Engineer: The target is 2-oxo-4-hydroxy-4-carboxy-5-ureidoimidazoline decarboxylase from Pseudomonadota, or possibly one domain of it.

Its sequence is: MIGTRSANWMNRLKELNCADEEHAITLVAPLIERAPEIAKRVAHRRPFHRPDDLLQVIRSELQGLGETERIDLFRAHPELAPENPLAMTSESQSEQGRLNLTSEESEYRTRLSDLNARYREKFGFPFITALVRHRDISSVLSEFEVRLANDRKSEIQQAIEQIAMVSSSRVQASFGSSDSRAPQDLPVNT

The starting 66-residue minibinder is: NPGESNGERYARKLRDLLRSHGHEFAPEDEAALRAAPDDDDEGSFDVLYRVFKEHDLPANYFAIFN

Modelled complex:
Amino acid sequence: MIGTRSANWMNRLKELNCADEEHAITLVAPLIERAPEIAKRVAHRRPFHRPDDLLQVIRSELQGLGETERIDLFRAHPELAPENPLAMTSESQSEQGRLNLTSEESEYRTRLSDLNARYREKFGFPFITALVRHRDISSVLSEFEVRLANDRKSEIQQAIEQIAMVSSSRVQASFGSSDSRAPQDLPVNT
Amino acid sequence: NPGESNGERYARKLRDLLRSHGHEFAPEDEAALRAAPDDDDEGSFDVLYRVFKEHDLPANYFAIFN
């Protein structure tokens, strides 16, 4: 008898693999923030053997984007603490909500607004970080300051890697892990 | 089909699918499916996945094994 999370992840992957194209795209779309064409290409590379194989296909599609495509993808992402947080996807609302980034009462809101403006001015796209990696807002601010010093080419590569980490977290939350020690329970915001 | 194990059902369905697409069903793959215990869904899934990739079968056909 399989006494692990293997059965759960397998049932989720069977649902994805067995879905018609339209439904498969709806299952993949939440895994990649506001990237419907990437989600379609990922769905077309079914079947997936393990959750890690799904993730590797997502990573392959992200790394294969040219610079213009990467910039377009970045510009579709919400900034941290946006003016209208309800315009974000539910996944982004949950992720930013965990760190209290969207609260009107956050003492860091003015600093985030300044950093967002400076980052966008320098790079032409919003700051993108895998929020699951951050324990608190101070950690986010520290990374923000460091990345403001990067050159644009390096920052484009950093941003795509952060998007891939977000997708990794979302794959684990939605599809689980085939590892018998499955990643610690899903983040609170998923 | 009464008395048919999950593995036997999968092997029968996969044989029909491969035949309809003009592919050979490798005897070792068929034997692996037929021998799979009913409580070893992962083993059966591994064989189905391998055969689908080997023959580039359309993913939407995976549903016949539900």

Where is the site?

Analyst: It takes in helical residues between the target's Trp9 and Cys18, the stretch from Arg45 to Asp53, and part of the C-terminal region. All structures and outcomes here are computed predictions, not measurements. Each trial is compared with the reference, the best design so far.

Engineer: The first trial puts tryptophan in place of the binder's Phe62, in helix 4. The start has no reliable pose, so its contacts are unknown. Better or worse?

Analyst: Predicted to bind better, so it becomes the reference. Trp62 rests against the target's Asn17, Cys18 and Pro47. Its larger ring probably covers enough surface to settle the binder.

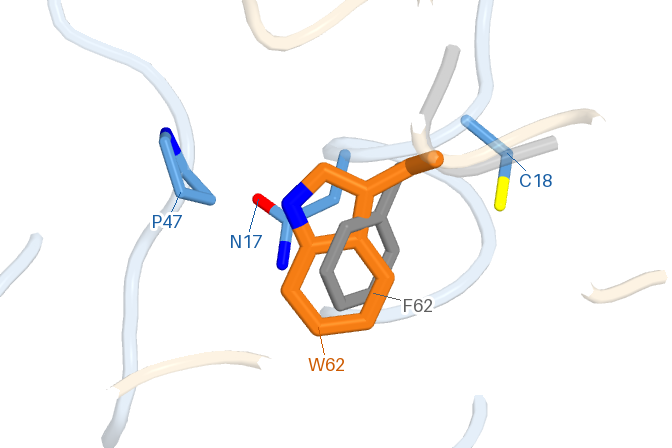
Tryptophan in place of Phe62 beside the target's Asn17, Cys18 and Pro47, with the old side chain gray, the new one orange and target residues blue. Only one of the repeated predictions is pictured each time, with dashes for its possible hydrogen bonds; the text counts only contacts that most of the models share.

Engineer: Next come glutamate in place of Asp16, isoleucine in place of Leu48 and lysine in place of Ala63. Only Ala63 meets the target, grazing Cys18. Improvement or regression?

Analyst: A predicted improvement, and all three are kept. Glu16 and Ile48 make no lasting contact, and Lys63 still only grazes Cys18. The pose shifts: the binder's Glu42 and Asp46 gain backbone hydrogen bonds with the target's His49, and Asp46 also packs against it, while Glu42 leaves the target's Met10 and the binder's Phe45 leaves Lys14. The new seating may help, but no single edit can be credited.

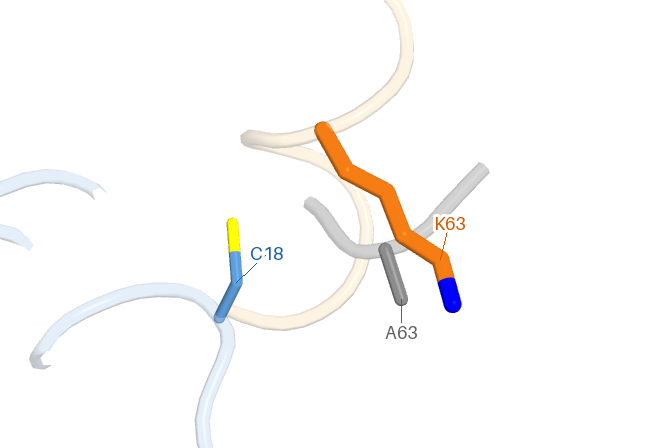
Lysine in place of Ala63, with the target's Cys18.

Engineer: In helix 3, the binder's Phe52 lies against the target's Pro47. Does methionine in place of Phe52 weaken or strengthen the association?

Analyst: It weakens it greatly in the prediction, leaving no reliable pose. Aromatic faces stack well on proline, and a flexible chain is probably a poor substitute. Phe52 stays.

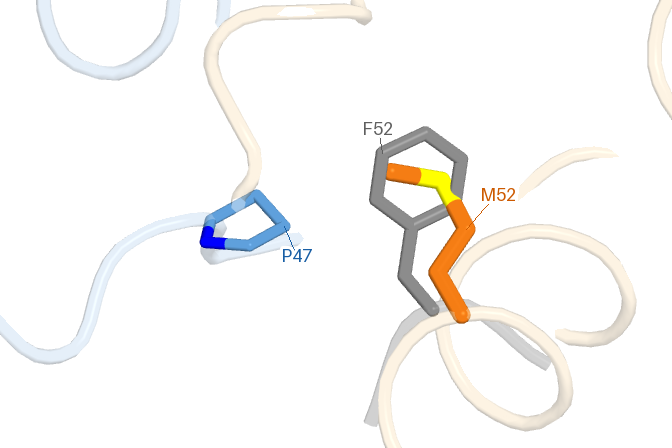
Methionine in place of Phe52, overlaid on the earlier pose by the target's Pro47.

Engineer: Now phenylalanine in place of Glu42, methionine in place of Phe52 and glutamine in place of Lys53. Glu42 touches the target's Trp9, has a backbone hydrogen bond with His49 and forms a salt bridge with Arg50. Phe52 and Lys53 contact Pro47, and Lys53 hydrogen-bonds to the backbone of Arg45 and Pro47. Gain, loss or no change?

Analyst: A large predicted loss, with no dependable pose. Met52 alone does as much, so this says little about the other two edits.

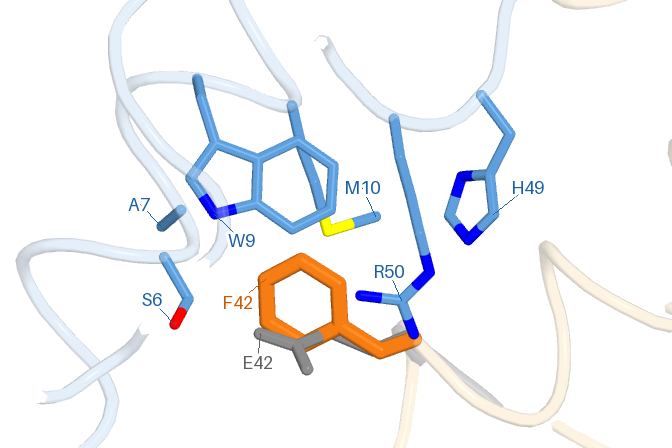
Phenylalanine in place of Glu42, overlaid on the earlier pose near the target's Trp9, Met10, His49 and Arg50.

Engineer: The binder's Lys63 only brushes the target's Cys18. Should methionine in place of Lys63 be avoided?

Analyst: No, it boosts predicted binding and joins the reference. Met63 packs against Cys18, where an uncharged, greasy side chain plausibly fits better than lysine.

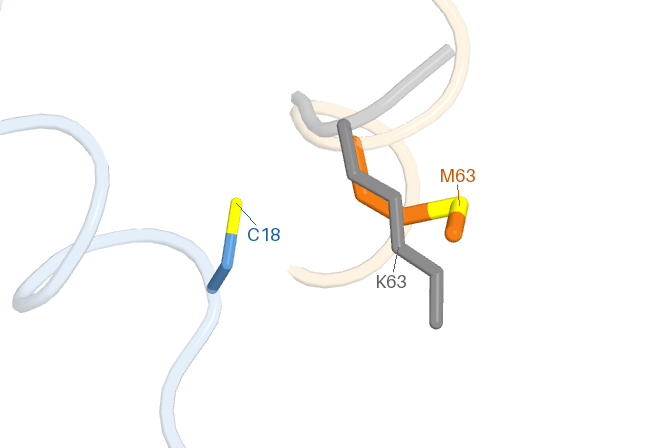
Methionine in place of Lys63, with the target's Cys18.

Engineer: The binder's Arg15, in helix 1, has no lasting target contact. What is expected from lysine in place of Arg15?

Analyst: Binding likely comparable to the reference, so Arg15 stays. Lys15 keeps the charge and makes no lasting contact either. Met63 loses its packing on the target's Cys18 here, which suggests that contact is not essential.

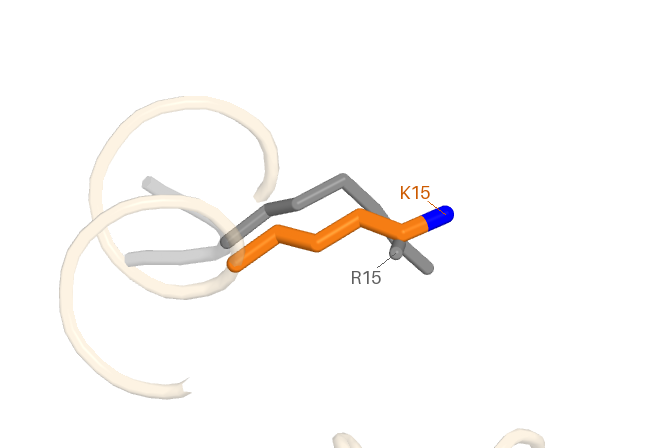
Lysine in place of Arg15, with no target residue near enough to draw.

Engineer: The binder's Phe45 sits against the target's Met10 and His49. Would tyrosine in place of Phe45 bind better or worse?

Analyst: Far worse, by prediction, and no credible pose remains. Tyrosine adds only a hydroxyl, so I infer a snug space with no room or hydrogen-bond partner for it.

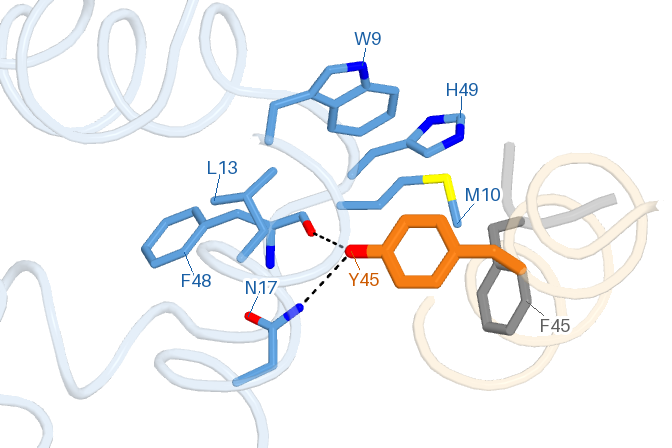
Tyrosine in place of Phe45, among the target's Trp9, Met10, Leu13, Asn17, Phe48 and His49.

Engineer: Back to the binder's Phe52, on the target's Pro47. Is serine in place of Phe52 an improvement or a regression?

Analyst: A large predicted regression, without a reliable pose. Small, polar serine and hydrophobic methionine both fall short, which points to a need for the ring, whether to cover Pro47 or to brace the binder's own fold.

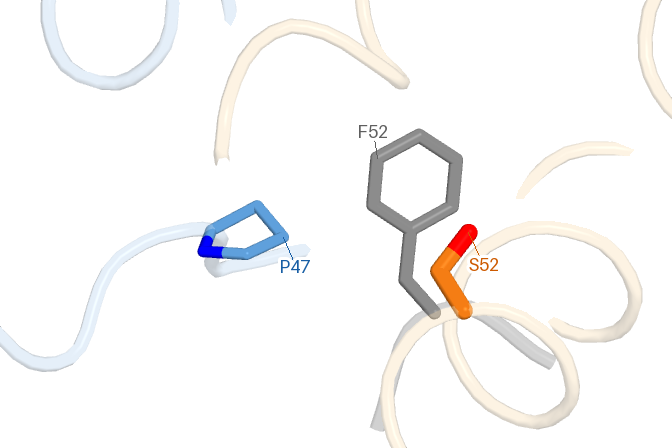
Serine in place of Phe52, overlaid on the earlier pose by the target's Pro47.

Engineer: The binder's Asn60, in helix 4, makes no stable target contact. Does arginine in place of Asn60 weaken or strengthen the association?

Analyst: It is predicted to strengthen it, and is carried forward. Arg60 has no stable contact either, but the binder's Trp62 now reaches the target's His49. The effect may be indirect, since the new residue's contacts don't explain it.

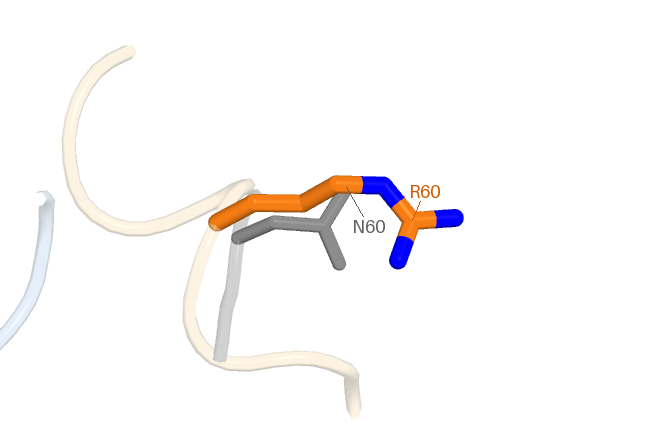
Arginine in place of Asn60, with no target residue within drawing range.

Engineer: Take glutamate in place of Phe45, leucine in place of Tyr49 and leucine in place of Lys53. Phe45 touches the target's Met10 and His49; Tyr49 touches Pro47, Phe48, His49 and Asp53; Lys53 lies on Pro47 and bonds to the Arg45 and Pro47 backbone. Gain, loss or no change?

Analyst: A heavy computed loss, with no trustworthy pose. Two rings disappear, a charge arrives beside Met10, and leucine cannot make lysine's side-chain hydrogen bonds. Any of these could be responsible.

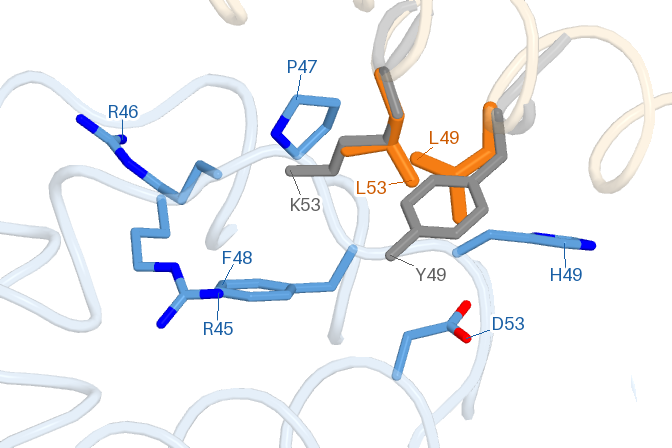
Leucines in place of Tyr49 and Lys53, overlaid on the earlier pose near the target's Arg45, Pro47, Phe48, His49 and Asp53.

Engineer: What about lysine in place of Glu42 with leucine in place of Phe45? Glu42 contacts the target's Trp9, His49 and Arg50, and Phe45 contacts Met10 and His49. Should the pair be avoided?

Analyst: Yes, predicted binding drops sharply and no reliable pose emerges. Lysine may repel the target's Arg50, and leucine may underfill the ring's space, but the effects can't be separated.

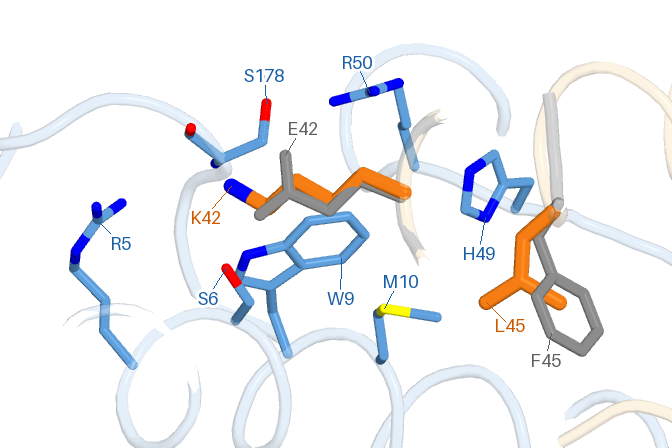
Lysine in place of Glu42 and leucine in place of Phe45, overlaid on the earlier pose near the target's Trp9, Met10, His49 and Arg50.

Engineer: The binder's Tyr49 nestles against the target's Pro47, Phe48, His49 and Asp53. What is the expected outcome of phenylalanine in place of Tyr49?

Analyst: Likely on par with the reference, which keeps Tyr49. Phe49 touches the same residues, so the hydroxyl seems dispensable.

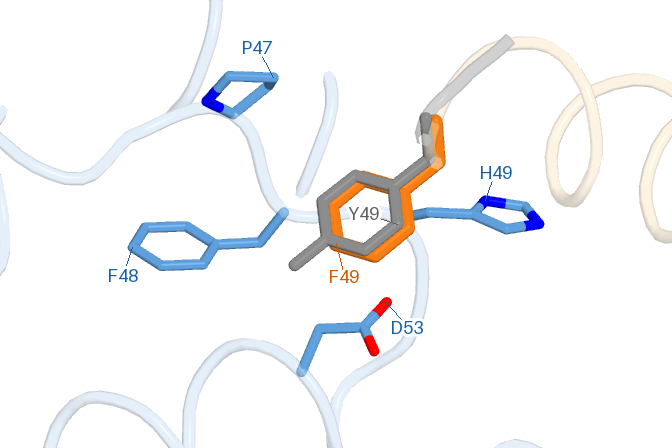
Phenylalanine in place of Tyr49, with the target's Pro47, Phe48, His49 and Asp53.

Engineer: Consider asparagine in place of Asp41, which skims the target's Met10 and His49, plus glutamate in place of Tyr49, with those same ring contacts. Better or worse?

Analyst: Predicted to be far worse, with no settled pose. I suspect Glu49, which removes the ring and brings negative charge near the target's Asp53, though Asn41 may contribute.

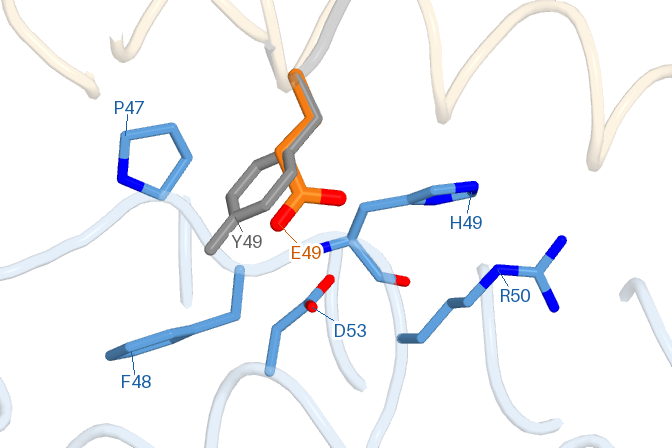
Glutamate in place of Tyr49, overlaid on the earlier pose near the target's Pro47, Phe48, His49, Arg50 and Asp53.

Engineer: Now alanine in place of Glu42 and aspartate in place of Asn66. Glu42 has its contacts with the target's Trp9 and His49 and its salt bridge with Arg50. Asn66, at the binder's tail, hydrogen-bonds to the target's Lys14. Improvement or regression?

Analyst: A modelled improvement, and both enter the reference. Ala42 gives up the salt bridge but keeps the Trp9 packing and the backbone bond with His49. Asp66 forms a salt bridge with Lys14. The binder's Asp46 gains packing and a salt bridge with the target's Arg181, while Trp62 loses Cys18. The new charge pairs may outweigh the lost one, but neither edit is tested alone.

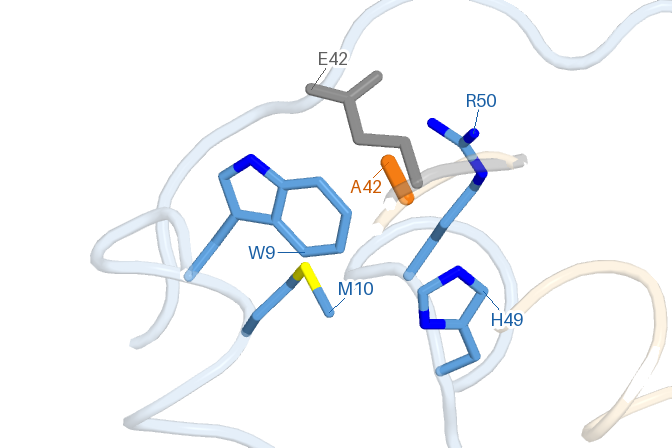
Alanine in place of Glu42 by the target's Trp9, Met10, His49 and Arg50, with the old binder overlaid on the new pose.

Engineer: Do phenylalanine in place of Ala42 and glutamine in place of Arg60 weaken or strengthen the association? Ala42 meets the target's Trp9 and His49, and Arg60 now brushes Asn17.

Analyst: They weaken it greatly in the prediction. Phe42 keeps alanine's contacts and adds the target's Met10, while Gln60 has no lasting contact. The pose shifts, taking the binder's Asp41 and Phe45 off Met10 and Asp46 out of its packing with Arg181. The bulky ring may displace its neighbors, although losing Arg60 could matter too.

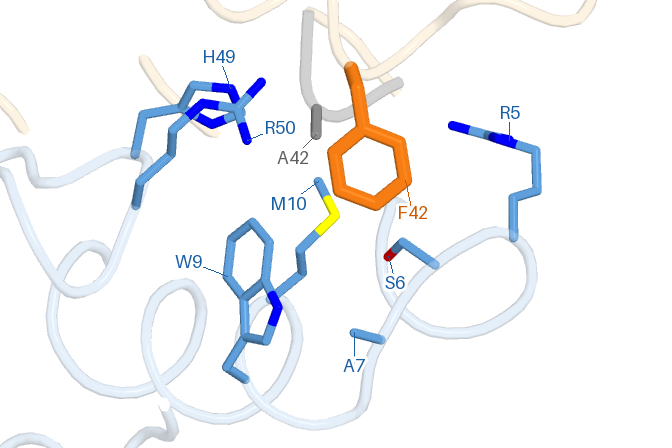
Phenylalanine in place of Ala42, near the target's Trp9, Met10, His49 and Arg50.

Engineer: The binder's Tyr49 now touches the target's Pro187 as well as Pro47, Phe48, His49 and Asp53. Gain, loss or no change from methionine in place of Tyr49?

Analyst: A large predicted loss, with no dependable pose. Since phenylalanine is tolerated, the position seems to need a flat ring, beyond mere hydrophobicity.

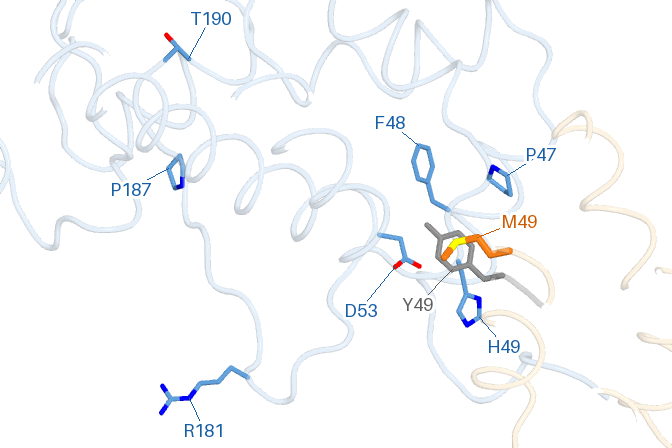
Methionine in place of Tyr49, near the target's Pro47, Phe48, His49, Asp53 and Pro187.

Engineer: Which design is best overall?

Analyst: The one carrying Glu16, Ala42, Ile48, Arg60, Trp62, Met63 and Asp66. It is predicted to bind far better than the start, with a confidently modelled interface.

Its sequence is: NPGESNGERYARKLRELLRSHGHEFAPEDEAALRAAPDDDDAGSFDVIYRVFKEHDLPARYWMIFD

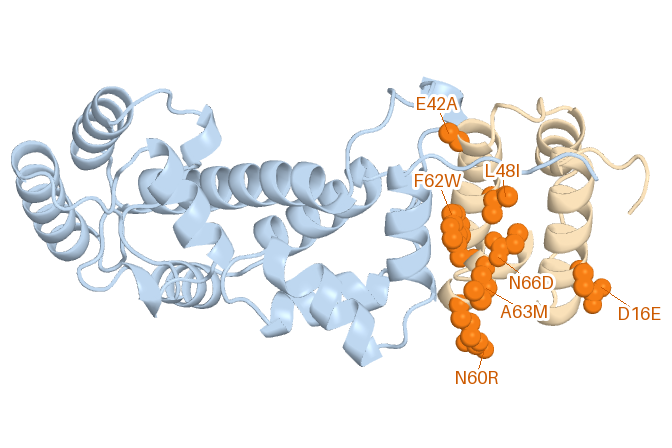
The final complex, with the target pale blue, the binder pale orange and side chains that differ from the start as orange spheres.

Engineer: So what does this target want from a binder?

Analyst: The predictions favor aromatic rings from helices 3 and 4 around the target's Pro47 and His49. The binder's Phe45 covers Met10 and His49, tyrosine or phenylalanine at 49 spans Pro47 to His49, Phe52 rests on Pro47, and Trp62 reaches Lys14, Asn17, Pro47 and His49.

Polar contacts surround them. The binder's Asp46 bonds to the target's His49 and pairs with its Arg50 and Arg181, despite nearby Asp185. The binder's own Arg50 pairs with that Asp185, Lys53 bonds to the target's Arg45 and Pro47 backbone, and Asp66 pairs with Lys14. None of these binder residues is tested singly, so their importance is less certain. Small Ala42 suffices against the target's Trp9, and Arg60 and Met63 are favored despite little lasting contact.

The predictions argue against giving up the rings at binder positions 49 and 52 or adding a hydroxyl at 45. From combined edits only, they also disfavor nonaromatic residues at 45 and phenylalanine or lysine at 42.